# Side-chain replacements in a minibinder against a Cellulomonas STAS domain protein

The target was a STAS domain protein from a Cellulomonas species, possibly one domain of a longer chain: MTDTDHGPTGSTGSITVECGSPHTVVHLRGDVDATLREEASVAMGQALGASTPVVCDATDLRFIDSTGVAFLLQLRMATREAGLAMSLWDPRRVVGDLLDAVGMAGEIPESDAAPGGS

The starting design was a helical minibinder of 82 residues: SLKAALLFLAALLADAYGEINPGVDPEEIKKILKKMAEEGDFEGLEEFIDYVEEEADKRGKKIIKNIAKQLKKALKKMKKEQ

Predicted complex (target, then binder):
């Protein structure tokens, strides 16, 4: 690692929310870790506030650690409590392989299709 | 590997604990749980999960309570498969 300063935000990834369609899309990009804790909190509120089914899009996700997985589990439980469907589009299995390894396969429903096509 | 899976579970558990006790330094809890995972201390990890589940229930933290339940299920699967 040749750069120890990630600039003002200190992150090399993002969590953003696209509201206003029949589905809310939560975009996970780059490195999703503790540096994105505030973005994750904002995203949680936006997704739940939109009150539509949620799709997490991990197409551009490069890396995720336990903090990032904790966000997804919290979102899963929160959407379940709200009666909202949630799924994860994870074409490279970045999240799915971790969940499988820790015995939590199936805890986050997986999508067979990218959310941008609908 | 089993050790890697236990370490990841311990990290998730530390995050859950931090959600029910926001005034506690999460790094201290992470160190304790990491040591349990490195030692293969299934009983200690399960007891800590039970503690988090109970405290989340007392505090009305339903989301964290359910996460703790899922962590306990995952830990039991790991123990059975070793």
């Amino acid at each position: 690692m040749t750069d120890t300063d990630h600039g003002p935000t200190g992150s090399t990834g993002s969590i953003t929310v696209e509201c206003g369609s029949p589905h809310t899309v939560v975009h996970l990009r780059g490195d999703v870790d503790a540096t994105l804790r505030e973005e994750a909190s904002v995203a949680m509120g936006q997704a739940l506030g939109a009150s539509t089914p949620v799709v997490c899009d991990a197409t551009d996700l490069r890396f995720i650690d336990s903090t990032g997985v904790a966000f997804l589990l919290q979102l899963r439980m929160a959407t379940r409590e709200a009666g909202l469907a949630m799924s994860l589009w994870d074409p490279r299995r970045v999240v799915g392989d971790l969940l499988d390894a820790v015995g939590m396969a199936g805890e986050i429903p997986e999508s067979d299709a990218a959310p941008g096509g609908s | 590997s089993l050790k890697a899976a236990l370490l990841f579970l311990a990290a998730l558990l530390a995050d859950a604990y931090g959600e029910i006790n926001p005034g506690v330094d999460p790094e201290e809890i992470k160190k304790i749980l990491k040591k349990m995972a490195e030692e293969g201390d299934f009983e200690g990890l399960e007891e800590f999960i039970d503690y988090v589940e109970e405290e989340a229930d007392k505090r009305g933290k339903k989301i964290i309570k359910n996460i703790a339940k899922q962590l306990k299920k995952a830990l039991k699967k790991m123990k059975k498969e070793q």

The site combined a helical stretch of the target, from S66 to E81, with a neighbouring patch around L98 and V102. Helix 1 of the binder laid A5, F8 and L12 on a largely nonpolar surface that included target V69, L73, L98 and V102. Helix 4 set I63 and I67 against the region from target L73 to A78, while binder K62 paired with target E81.

All structures were modelled, and every binding effect is a prediction rather than a measurement. Each mutant was compared with the parent sequence, meaning the best design available at that point.

## K77I

In the computational screen, K77I was predicted to weaken binding. The lysine, on binder helix 4, only grazed target G103, as did the isoleucine, so the contacts did not explain the loss. A glycine in a loop may offer little surface for burying a hydrophobic side chain.

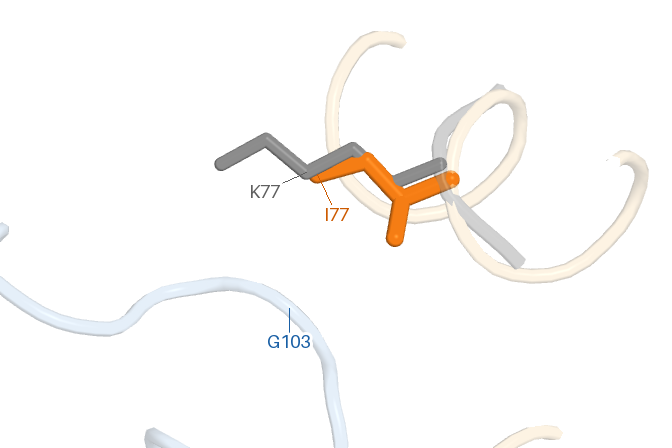
K77I beside target G103, with the old side chain in gray, the new one in orange and the target in blue. In every panel, a dashed line is a polar contact in that particular model; some don't hold up in repeat predictions, and the text doesn't count them.

## I63T

I63T was evaluated for its effect on binding, and the prediction was unfavorable. On binder helix 4, isoleucine rested against target Q74, M77 and A78, whereas threonine no longer reached A78. The smaller, more polar side chain probably covered this surface less well.

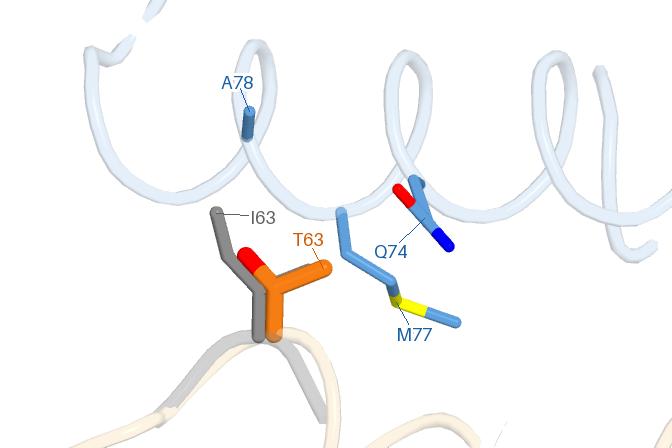
I63T with target Q74, M77 and A78.

## K77N

After K77N, the binder was predicted to hold the target more loosely than the parent sequence did. Asparagine, like lysine, made only marginal contact with target G103. Since polar and nonpolar replacements had both fared worse, the length or charge of lysine may have mattered.

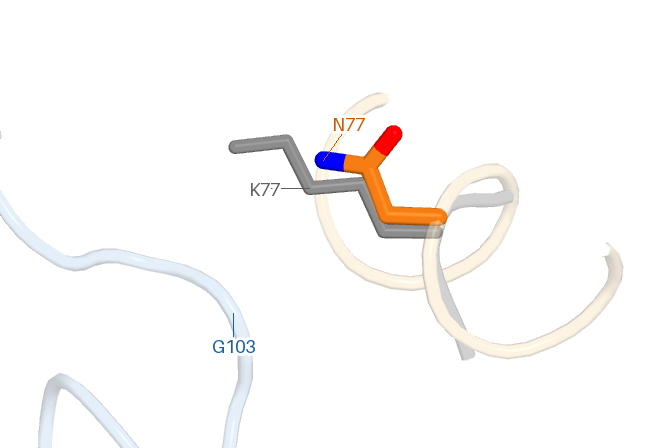
K77N beside target G103.

## I63T and I67F

With I63T and I67F, the binder was expected to bind far less tightly. The two helix 4 isoleucines had covered target L73, Q74, M77 and A78, but the mutant could not be placed reliably on the target. I63T alone had cost less, suggesting that the bulky ring at position 67 added to the damage.

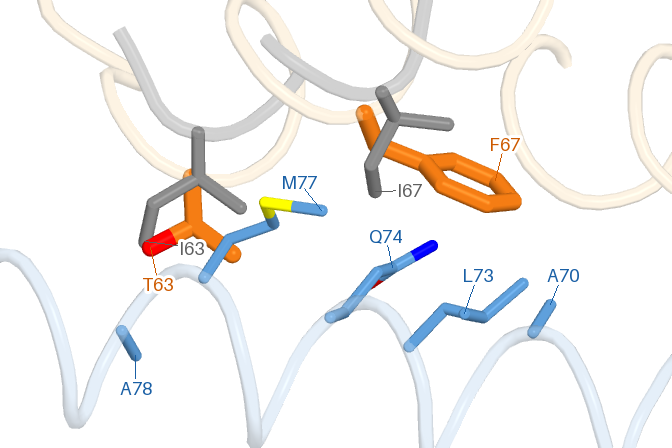
I67F and I63T with target A70, L73, Q74, M77 and A78.

## F8M

The screen predicted weaker binding for F8M. From binder helix 1, phenylalanine spanned target D65, S66, V69, L98 and V102, while methionine lost D65 and V69. A flexible chain, although still hydrophobic, apparently filled this space less completely than a flat ring.

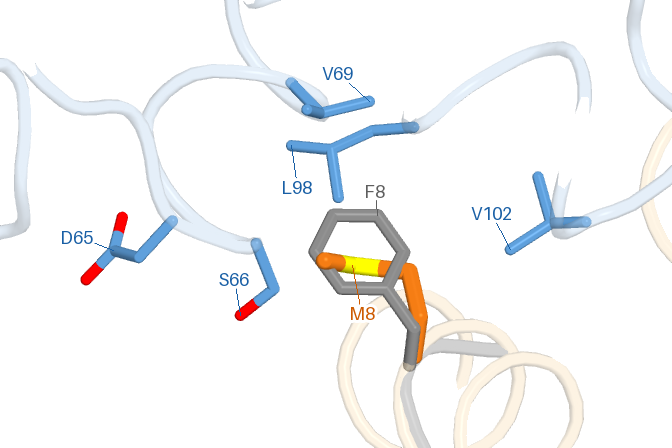
F8M among target D65, S66, V69, L98 and V102.

## F8K and I63M

F8K and I63M were evaluated together, and the predicted effect on binding was strongly unfavorable. No dependable bound arrangement emerged. Placing a charge where binder F8 had met target V69, L98 and V102 was a plausible cause, but its effect could not be separated from that of methionine at position 63.

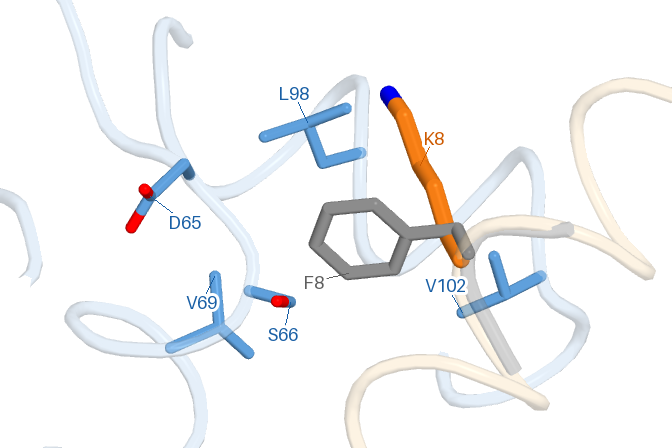
F8K laid onto the earlier design's pose, with target D65, S66, V69, L98 and V102.

## F8M and I63T

After F8M and I63T, the binder's computed hold was far looser than that of the parent sequence, and its position on the target became uncertain. Each replacement had shed contacts when tried alone. Weakening helices 1 and 4 together may have left neither able to compensate for the other.

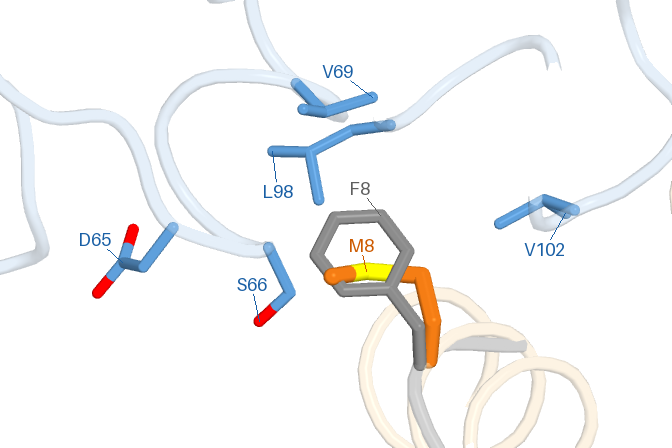
F8M in the double mutant, with target D65, S66, V69, L98 and V102.

## A16V

With A16V, the binder was expected to bind more tightly. Neither alanine nor valine at this helix 1 position made lasting contact with the target. However, the adjacent binder D15 left target A70 for T67, forming hydrogen bonds that included one to its backbone. The larger valine may therefore have acted indirectly, by adjusting how the helix sat. This mutant replaced the starting design as the parent sequence.

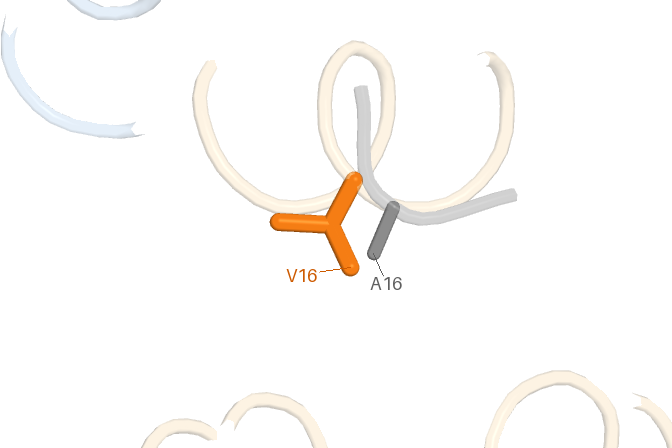
A16V, with no target residue near enough to be drawn.

## F8L

In the screen, F8L was predicted to weaken binding greatly. No credible complex was obtained, so the leucine's contacts could not be assigned. As with methionine, hydrophobicity alone seemed insufficient: bridging target D65, V69 and V102 probably depended on the reach and shape of phenylalanine.

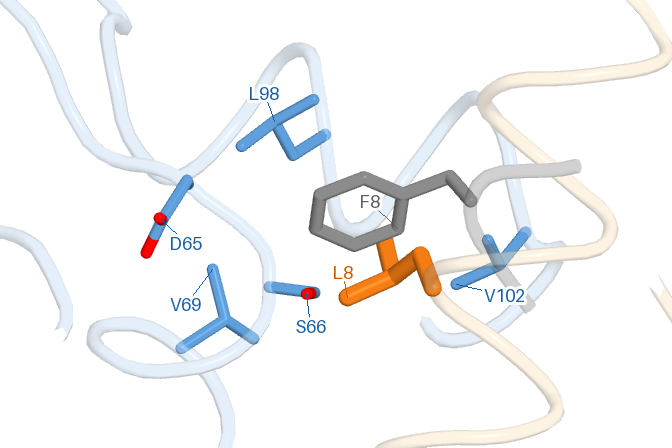
F8L with target D65, S66, V69, L98 and V102.

## L12S and I63E

When L12S and I63E were evaluated, the binding prediction was strongly unfavorable. Binder L12, on helix 1, had lain against target S66, V69, A70 and L73, and binder I63 against Q74, M77 and A78. The mutant had no well-defined placement. Both replacements put polar groups where nonpolar ones had packed, a likely penalty that could not be apportioned between them.

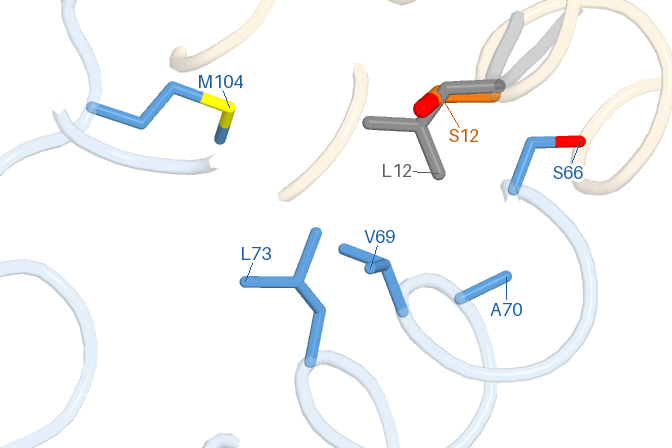
L12S laid onto the earlier design's pose, with target S66, V69, A70, L73 and M104.

## A11Q

After A11Q, the binder was predicted to grip the target more tightly than the parent sequence did. Glutamine on helix 1 merely brushed target S66, as alanine had. The contact changes lay on helix 4, where binder K62 recovered its starting salt bridge and packing with target E81, and binder Q70 lost a hydrogen bond to target E107. Any link to position 11 was presumably indirect. A11Q was carried forward with A16V.

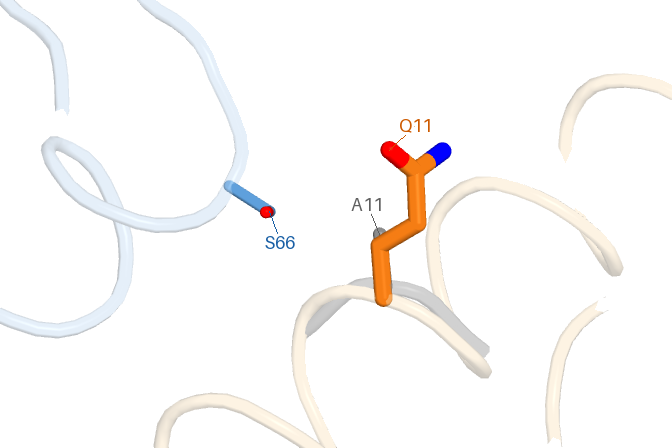
A11Q beside target S66.

## L71T

With L71T, the binder was expected to bind less tightly. Leucine on helix 4 leaned on target M104, which threonine scarcely reached. Binder L12 shifted from target S66 and V69 to M104, and binder E19 lost target Q74. Binder Q70 regained its hydrogen bond to target E107 and binder A74 met target G103, but these gains apparently did not repay the lost packing.

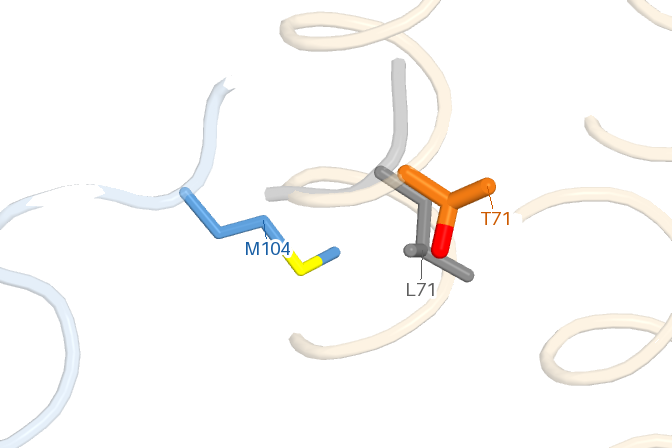
L71T beside target M104.

## F8Y and K62R

For F8Y with K62R, the screen predicted much weaker binding. Tyrosine formed hydrogen bonds to the backbone of target D65 and S66 but no longer packed against D65 or V69, and binder L12 lost target L73. Arginine kept the salt bridge to target E81 without the lysine's packing. Neither replacement was isolated, but the new hydrogen bonds seemed a poor exchange for close fit.

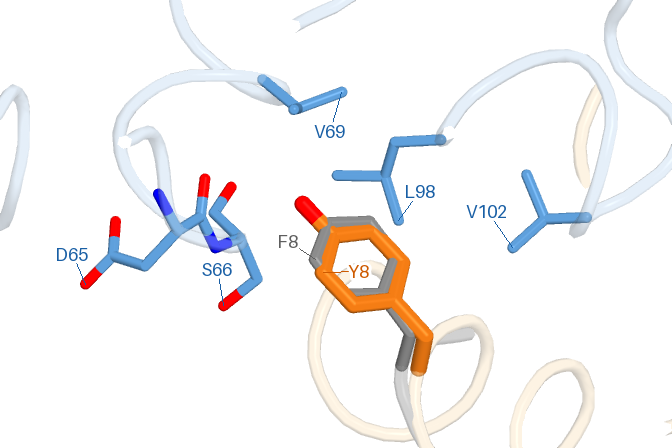
F8Y with target D65, S66, V69, L98 and V102.

## A5L

A5L was assessed for its effect on binding, and the computed verdict was strongly unfavorable. On helix 1, leucine kept the alanine's contact with target V102 and added A101, while binder K77 settled against target G103. Binder L12, however, lost target L73. The added bulk may have propped helix 1 away from the surface, so that a local gain cost a more central contact.

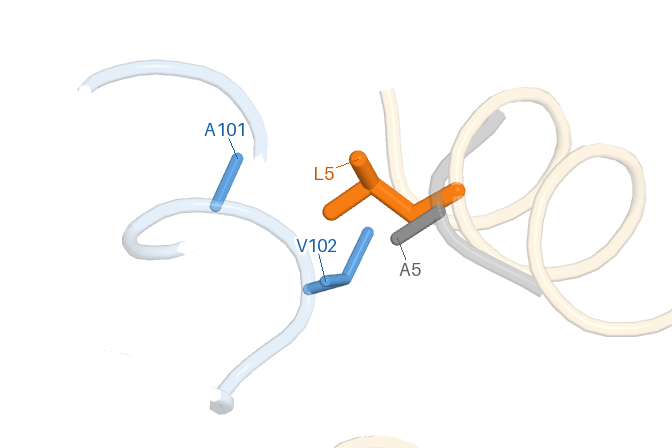
A5L with target A101 and V102.

## I67V

After I67V, the modelled binder held on more tightly than the parent sequence did. Valine, one carbon smaller, preserved the contacts with target L73, Q74 and M77. Along the same helix, binder I63 gained target E81, and binder N66 and Q70 gained target M77. Trimming the side chain probably let helix 4 sit closer, consistent with the poor result for the mutant containing I67F. I67V joined the parent sequence.

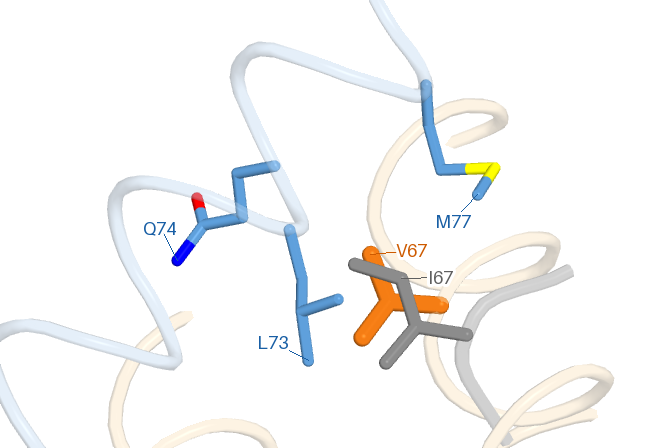
I67V with target L73, Q74 and M77.

## D15E and I63V

With D15E and I63V, tighter binding was expected. On helix 1, aspartate had hydrogen-bonded to target S66 and T67. The longer glutamate gave up S66, kept a hydrogen bond to T67, rested on A70 and formed a salt bridge with target R37.

On helix 4, valine retained target Q74, M77 and A78 but released E81, which gained a hydrogen bond from binder N66. Valine thus kept the A78 contact that the similarly sized threonine had lost, hinting that nonpolar character mattered here. Both replacements were carried forward, although neither could be credited alone.

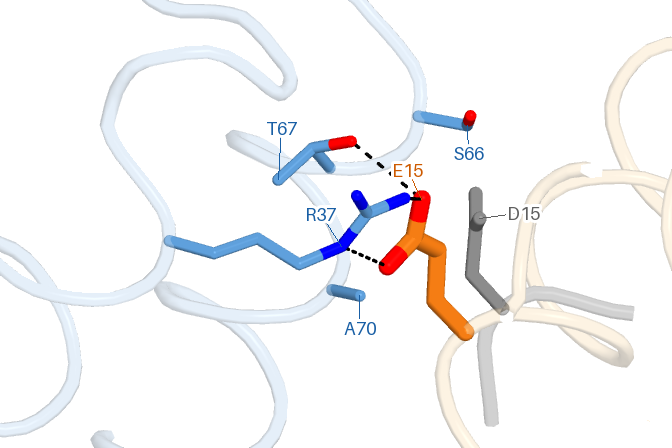
D15E with target R37, S66, T67 and A70.

## F48T

In the screen, F48T was predicted to leave binding about unchanged. Neither side chain at this position on binder helix 3 engaged the target consistently, and the loss of contact between binder E19 and target Q74 carried no evident cost. The parent sequence was retained.

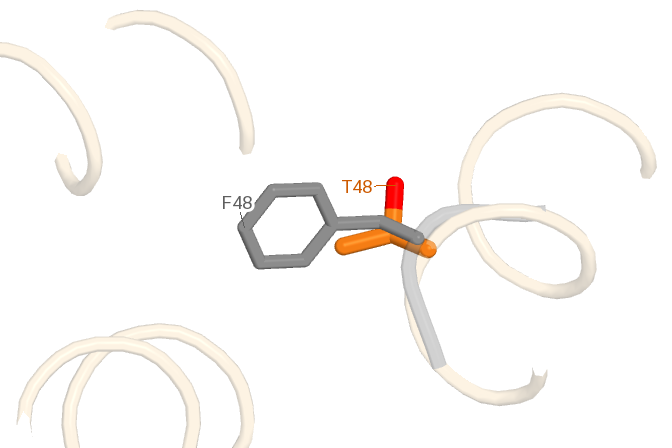
F48T, with no target residue close enough to be shown.

## The design carrying A11Q, D15E, A16V, I63V and I67V

The best design overall was predicted to bind far more strongly than the starting design, through a confidently modelled interface: SLKAALLFLAQLLAEVYGEINPGVDPEEIKKILKKMAEEGDFEGLEEFIDYVEEEADKRGKKVIKNVAKQLKKALKKMKKEQ

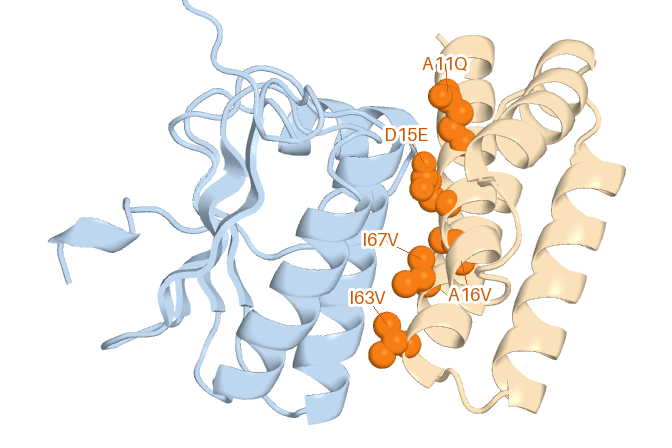
The final complex, with the target in pale blue, the binder in pale orange and the side chains that differ from the start as orange spheres.

## What the predictions favored

The predictions favored a closely fitted nonpolar core supplied by two binder helices. On helix 1, this meant a small alanine at position 5 against target V102, phenylalanine at 8 among target V69, L98 and V102, and leucine at 12 reaching target L73. On helix 4, it meant compact hydrophobic residues at 63 and 67 against target Q74 and M77, and leucine at 71 against target M104.

Around this core, the preferred design had complementary polar groups. Binder E15 and E27 paired with target R37, binder K62 and N66 engaged target E81, and binder K77 hydrogen-bonded to the backbone of target G103. Binder Q11 and V16 were also favored, despite making little or no direct contact.

The models argued against replacing binder F8 or K77, enlarging A5, and placing threonine at 63 or 71. On the less direct evidence of double mutants, they also disfavored an aromatic ring at 67 and polar or charged side chains at 8, 12 and 63.